# A nanobody against an SbtR-like C-terminal domain

An arginine stood out on one helix of the target, hydrogen-bonding to the nanobody's CDR1 while lying against a leucine from CDR2. It belonged to the transcriptional regulator SbtR-like C-terminal domain-containing protein of *Microbacterium paludicola*, in a largely helical site mixing glutamates with hydrophobic side chains.

Target sequence: MFRVPGHRLSSETEPDPAAALERLLSAALELQLEESGLQSVLLSNQDETDEVREAKREILTTWQGVLARARETGVVRADIDAPRLQRLVCGVEHAARLGPRDDRDVLLAVLLRGIRA

Starting nanobody: QVQLVESGGGLVQAGGSLRLSCAVSGRTSSIVVMGWFRQAPGKEREFVAGINLLTGKTYVADSAKGRFTISRDNAKNSVYLQMDSLKPEDTALYYCAATPSFVALFRRGRSRNNYWGQGTQVTVSS

That arginine was target R23. Numbering runs sequentially along each chain and follows no antibody scheme. Every structure and outcome here reflects a computed prediction, with nothing measured at the bench. Each mutant was made from the best nanobody so far, the template.

## 1. V103S

For V103S, predicted binding to the target was steady. The CDR3 valine had rested against target L38, A55 and I59, whereas serine found no lasting partner. The nanobody shifted and brought its F102 onto target T62, which may have offset the lost hydrophobic contact. The template kept valine.

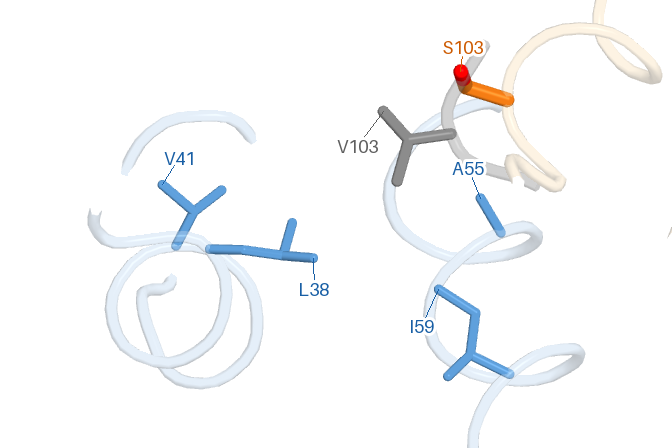
V103S is shown with the old side chain in gray, the new one in orange, and target L38, V41, A55 and I59 in blue. Here and below, any dashes link polar atoms that lie close in one sampled model; a bond that most other predictions lack is treated as absent in the text.

## 2. T58L

When it came to T58L, modelled binding stayed where it was. This CDR2 threonine had only grazed target L9, and leucine merely brushed target H7, R8 and S11. In the adjusted pose, binder L53 met target R23 and binder F102 met target T62, while binder L54 left target V66. The position seemed too peripheral to reward a larger hydrophobe, and the edit was dropped.

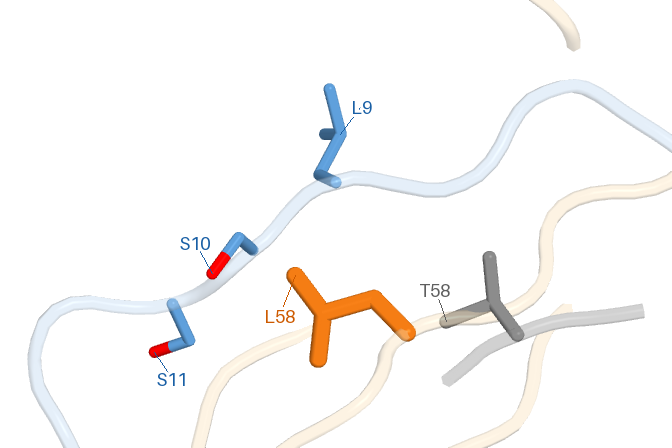
T58L is shown with target L9, S10 and S11.

## 3. F102R

With F102R, predicted binding deteriorated relative to the template. The CDR3 phenylalanine had lain against target E58, so an arginine might have offered a salt bridge, but the mutant could not be placed with confidence. Opposite charge was apparently not enough at this spot, and phenylalanine stayed.

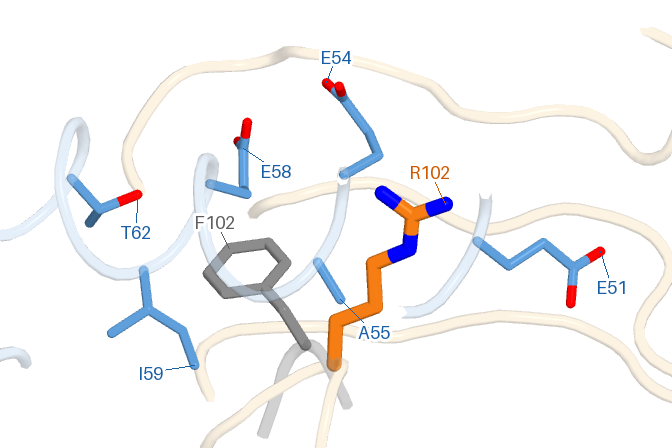
F102R is shown among target E51, E54, A55, E58, I59 and T62.

## 4. L54Q

The L54Q edit severely compromised predicted affinity. This CDR2 leucine had nestled among target A20, R23, L24, T62 and V66, a mostly nonpolar patch between helices. With glutamine, no reliable pose emerged. Burying an amide there probably cost hydrogen bonds to water that the patch could not replace, and the template kept leucine.

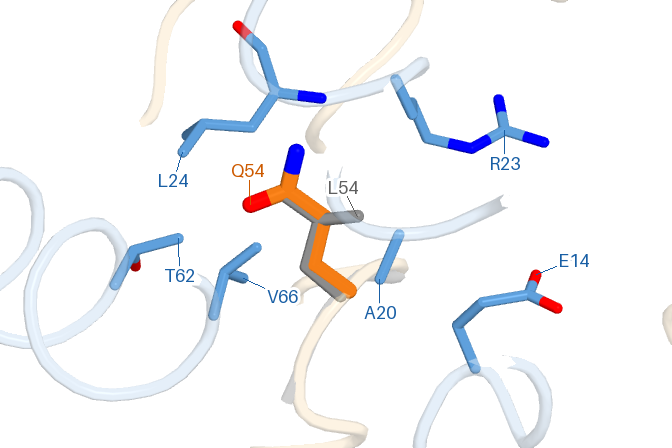
L54Q is overlaid on the template's pose, with target E14, A20, R23, L24, T62 and V66.

## 5. S29L

The S29L mutant was expected to bind on par with the template. Serine in CDR1 had skimmed target R23 and S26, and leucine reached far enough to lie against target E22 and S26. As the pose moved, binder F102 gained target T62, but binder Y59 lost its packing against target E58. These changes may have cancelled, and the template was unchanged.

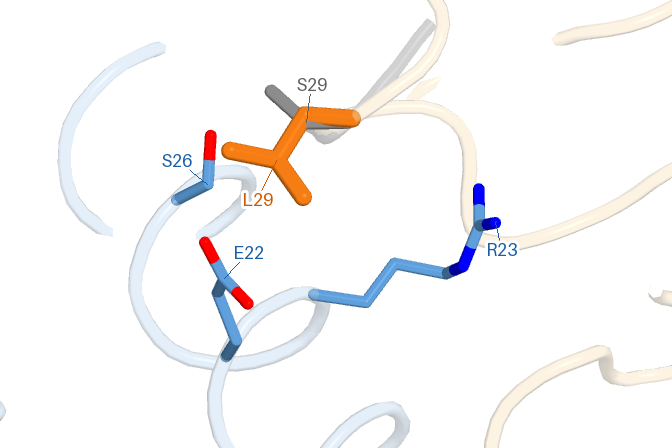
S29L is shown beside target E22, R23 and S26.

## 6. N52A

The N52A mutant bound the target far worse in the prediction. The CDR2 asparagine had hydrogen-bonded to target E58 and T62. Alanine's methyl group can make neither bond, and the complex lost any well-defined arrangement. Those bonds probably helped hold CDR2 in register on the helix. Asparagine was retained.

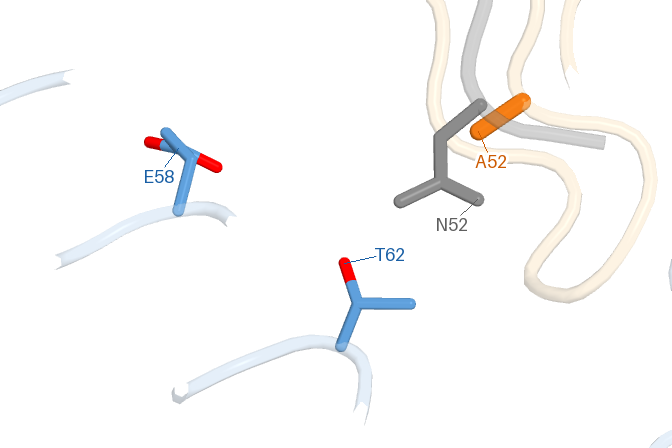
N52A is shown opposite target E58 and T62.

## 7. S30R

For S30R, computed binding was about level with the template. The CDR1 serine had touched target S26 and E30 and hydrogen-bonded to the latter. Arginine kept both neighbours and formed a salt bridge with E30, but also brought its positive charge near target R104. The pose shifted, with binder P100 leaving target L31 among other changes. Gains and costs plausibly balanced, and serine stayed.

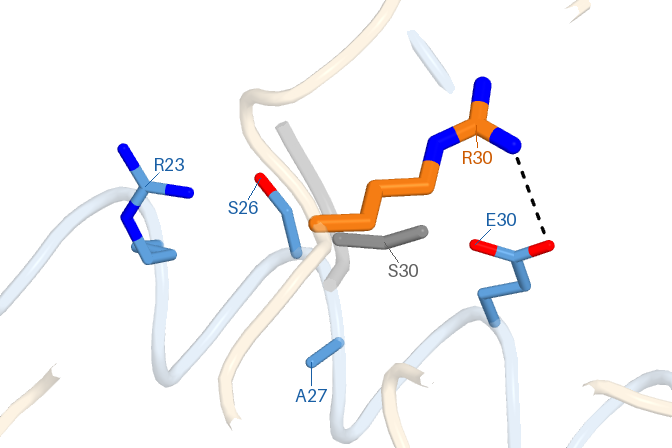
S30R is shown with target R23, S26, A27 and E30.

## 8. S29F+F102S

When it came to S29F+F102S, predicted binding got much better, and this mutant became the template. In CDR1, phenylalanine settled against target S26, which serine had only skimmed. In CDR3, the new serine still touched target E58, and in the shifted pose binder V103 lay against that glutamate and gained a backbone hydrogen bond to it. Binder Y59 let go of E58, and binder R27 approached the like-charged target R104.

Removing the ring at 102 may have let the CDR3 backbone draw closer to the helix, but neither edit was tried alone, so the credit belonged to the pair.

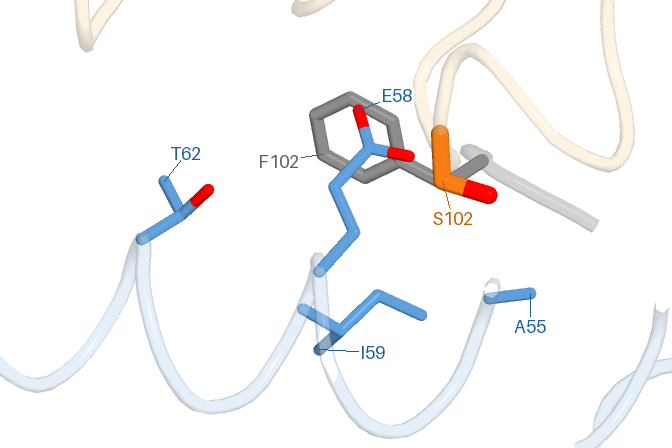
The F102S edit is shown with target A55, E58, I59 and T62.

## 9. L54Y

With L54Y, modelled binding deteriorated sharply. Leucine's seat among target A20, R23, L24, T62 and V66 gave way to no dependable pose at all. Tyrosine is larger, flatter and tipped with a hydroxyl. Together with the glutamine result, this suggested a pocket selective for both shape and nonpolar character. Leucine remained.

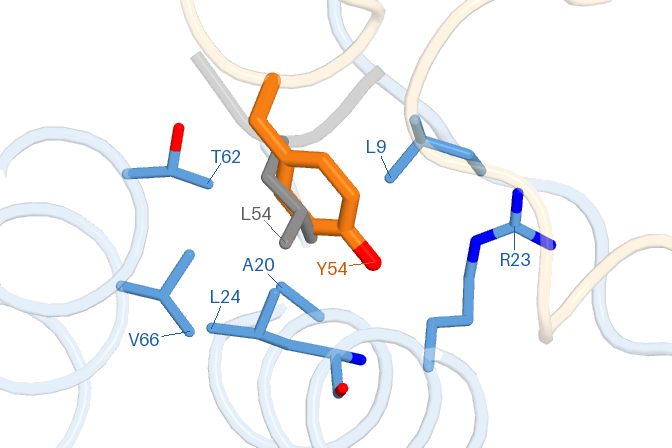
L54Y is shown among target L9, A20, R23, L24, T62 and V66.

## 10. S102P

The S102P edit compromised predicted affinity. Where serine had contacted target E58, proline leaned on target I59. Binder V103 followed it onto I59, giving up its packing and backbone hydrogen bond with E58. Proline's restricted backbone probably steered CDR3 away from the glutamate, and the new hydrophobic contacts did not seem to compensate. The template kept serine.

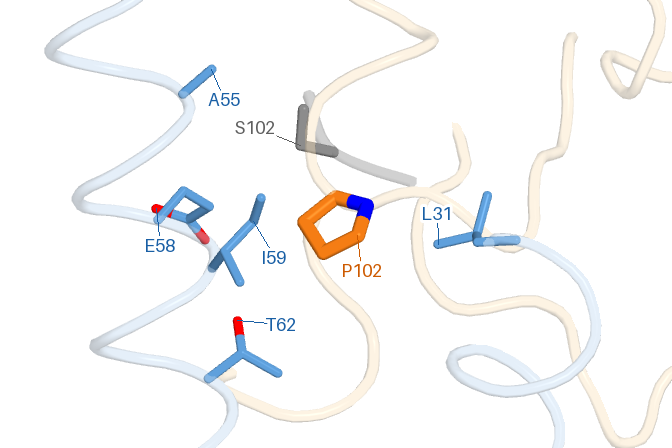
S102P is shown with target L31, A55, E58, I59 and T62.

## 11. I31V+L53I

The I31V+L53I mutant was expected to bind about as well as the template. Position 31 in CDR1 kept its backbone hydrogen bond to target R23, which need not depend on side-chain length. In CDR2, isoleucine lay against R23 as leucine had, and added a main-chain hydrogen bond with target E14. The conservative pair appeared tolerated but was not carried forward.

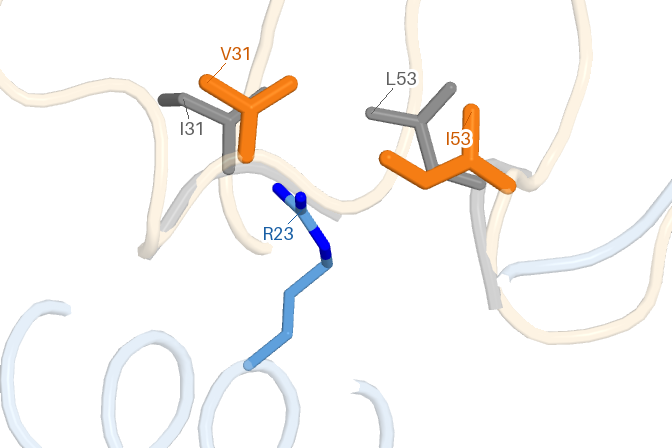
I31V+L53I is shown around target R23.

## 12. G56L

For G56L, predicted binding was far lower. The CDR2 glycine had made only glancing contact with target loop residues E12 and T13, and the leucine mutant had no convincing placement. A long, branched side chain may have crowded that loop or disturbed the CDR2 turn. The edit was discarded.

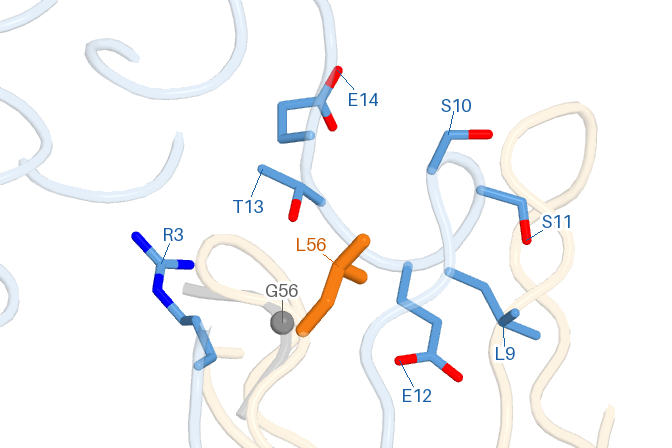
G56L is overlaid on the template's pose, with target R3 and the stretch from L9 to E14.

## 13. R108K

As for R108K, computed binding stayed about where it was. The CDR3 arginine had lain along target E51 and formed a salt bridge with it. Lysine preserved the packing and the positive charge without the bridge, suggesting that this particular ion pair contributed little. The template retained arginine.

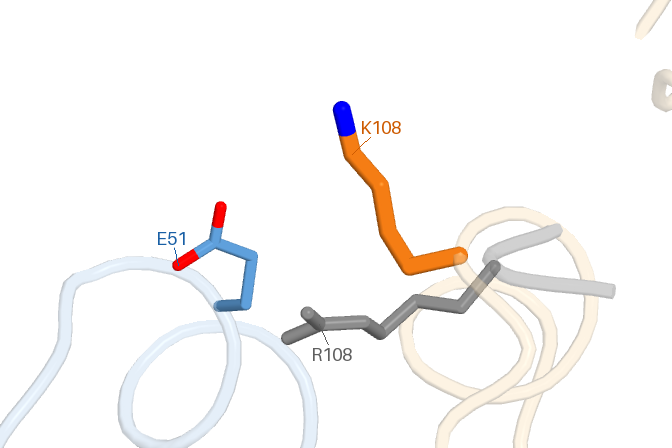
R108K is shown next to target E51.

## 14. V32F+T58E

With V32F+T58E, predicted binding fell far below the template's. The CDR1 valine had scarcely reached target A27, the CDR2 threonine had no persistent partner, and the mutant's position on the target was uncertain. Lost contacts therefore explained little. The ring might have been too bulky, or the added negative charge unwelcome near an acidic surface, but the effects could not be separated. Neither edit was kept.

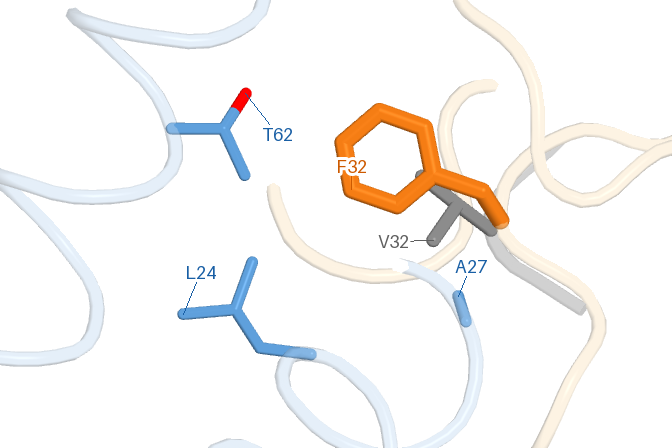
The V32F edit is shown with target L24, A27 and T62.

## 15. S101L

The S101L edit reduced predicted affinity. This CDR3 serine had rested on target L31, and leucine reached both L31 and L38. Elsewhere, binder I51 met target S11 and binder T55 gained a backbone hydrogen bond to target T13. The contacts alone did not account for the decline, and serine stayed.

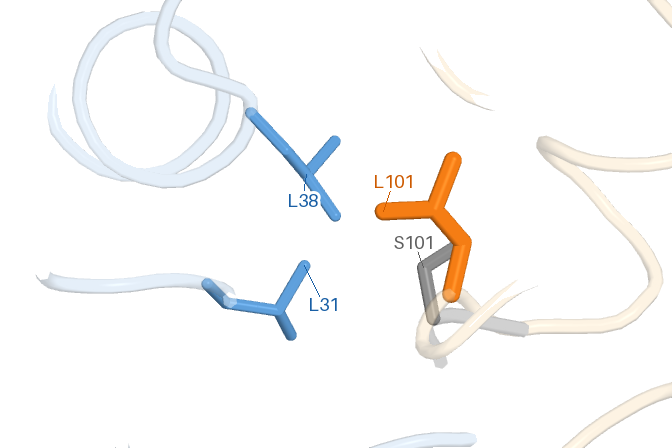
S101L is shown beside target L31 and L38.

## 16. G56P

The G56P mutant was expected to bind more strongly than the template, and it took over that role. Glycine had brushed target E12 and T13, whereas proline sat against target P15. Its compact ring may have fitted where leucine's projecting side chain could not, and may also have steadied the CDR2 turn.

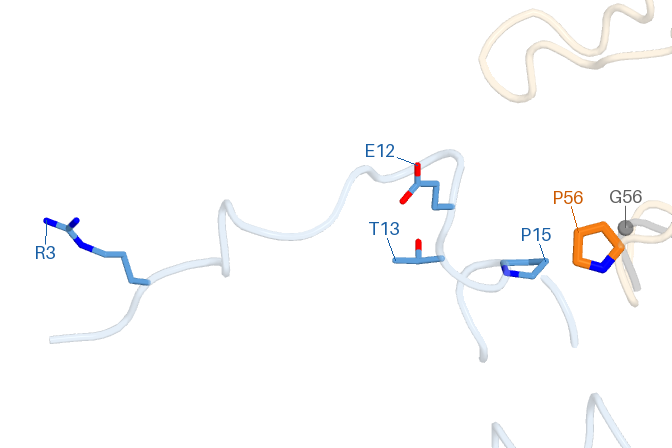
G56P is shown with target R3, E12, T13 and P15.

## 17. F29L

The F29L mutant bound the target better in the prediction and became the template. Phenylalanine had lain on target S26, while leucine contacted target E22, a helical turn away. The more adaptable aliphatic side chain may have suited that surface better. Leucine had brought no clear gain over serine in the starting nanobody, so its value here could have depended on the intervening edits, or on phenylalanine having been an imperfect fit.

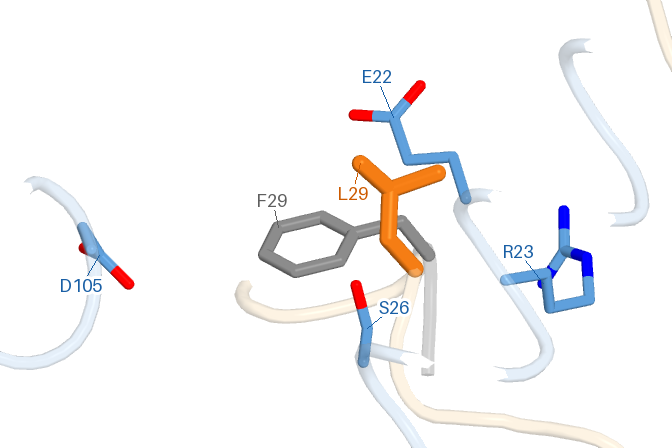
F29L is shown with target E22, R23, S26 and D105.

## 18. L29I+V32G

For L29I+V32G, modelled binding was much lower. In CDR1, leucine had rested against target E22 and valine had just grazed target A27, but the mutant yielded no trustworthy pose. Isoleucine branches closer to the backbone, and glycine removes a side chain while adding flexibility. Either or both could have unsettled the loop, and the template stood.

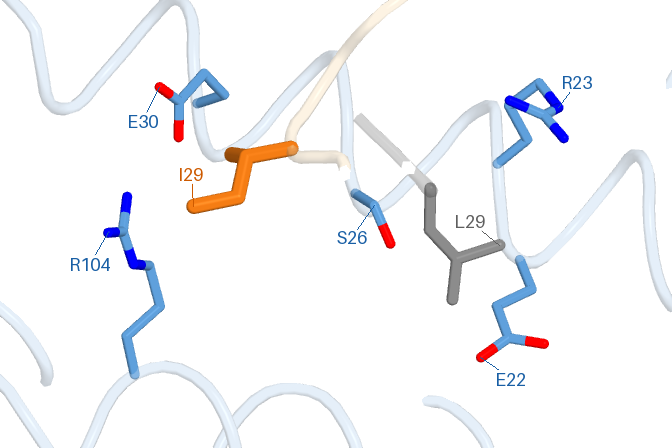
The L29I edit is overlaid on the template's pose, with target E22, R23, S26, E30 and R104.

## The final nanobody and what the target favored

The best design was mutant 17, carrying S29L+G56P+F102S relative to the start. Its interface was modelled with confidence, and its predicted binding was far better than the starting nanobody's.

Final nanobody: QVQLVESGGGLVQAGGSLRLSCAVSGRTLSIVVMGWFRQAPGKEREFVAGINLLTPKTYVADSAKGRFTISRDNAKNSVYLQMDSLKPEDTALYYCAATPSSVALFRRGRSRNNYWGQGTQVTVSS

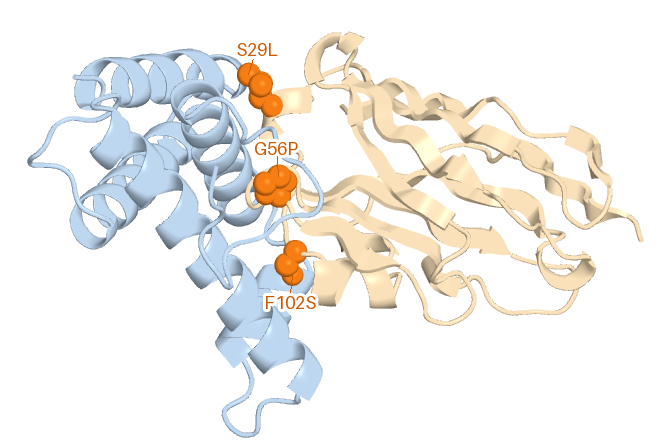
The final complex is shown with the target in pale blue, the nanobody in pale orange, and the side chains of S29L+G56P+F102S as orange spheres.

The predictions favored an interface anchored by CDR2, with leucine at binder 54 in the mostly nonpolar pocket beside target R23, and asparagine at binder 52 hydrogen-bonding to target E58 and T62. Nearby, they preferred a compact proline at binder 56. In CDR1, binder T28 and I31 held target R23 through backbone hydrogen bonds, and leucine at 29 lay against target E22. In CDR3, the favored arrangement had small serines at 101 and 102, backbone hydrogen bonds from binder V103 and A104 to target E58, and binder L105 against target L38, E51 and A55.

The predictions disfavored glutamine or tyrosine at binder 54, alanine at 52, leucine at 56 or 101, and arginine or proline at 102. Both mutants that replaced binder V32 fared badly, which argued for keeping it, although each carried a second edit. Adding or removing a salt bridge, at binder 30 or 108, changed little. Despite its many glutamates, this target appeared to reward close fit and well-placed hydrogen bonds more than added positive charge.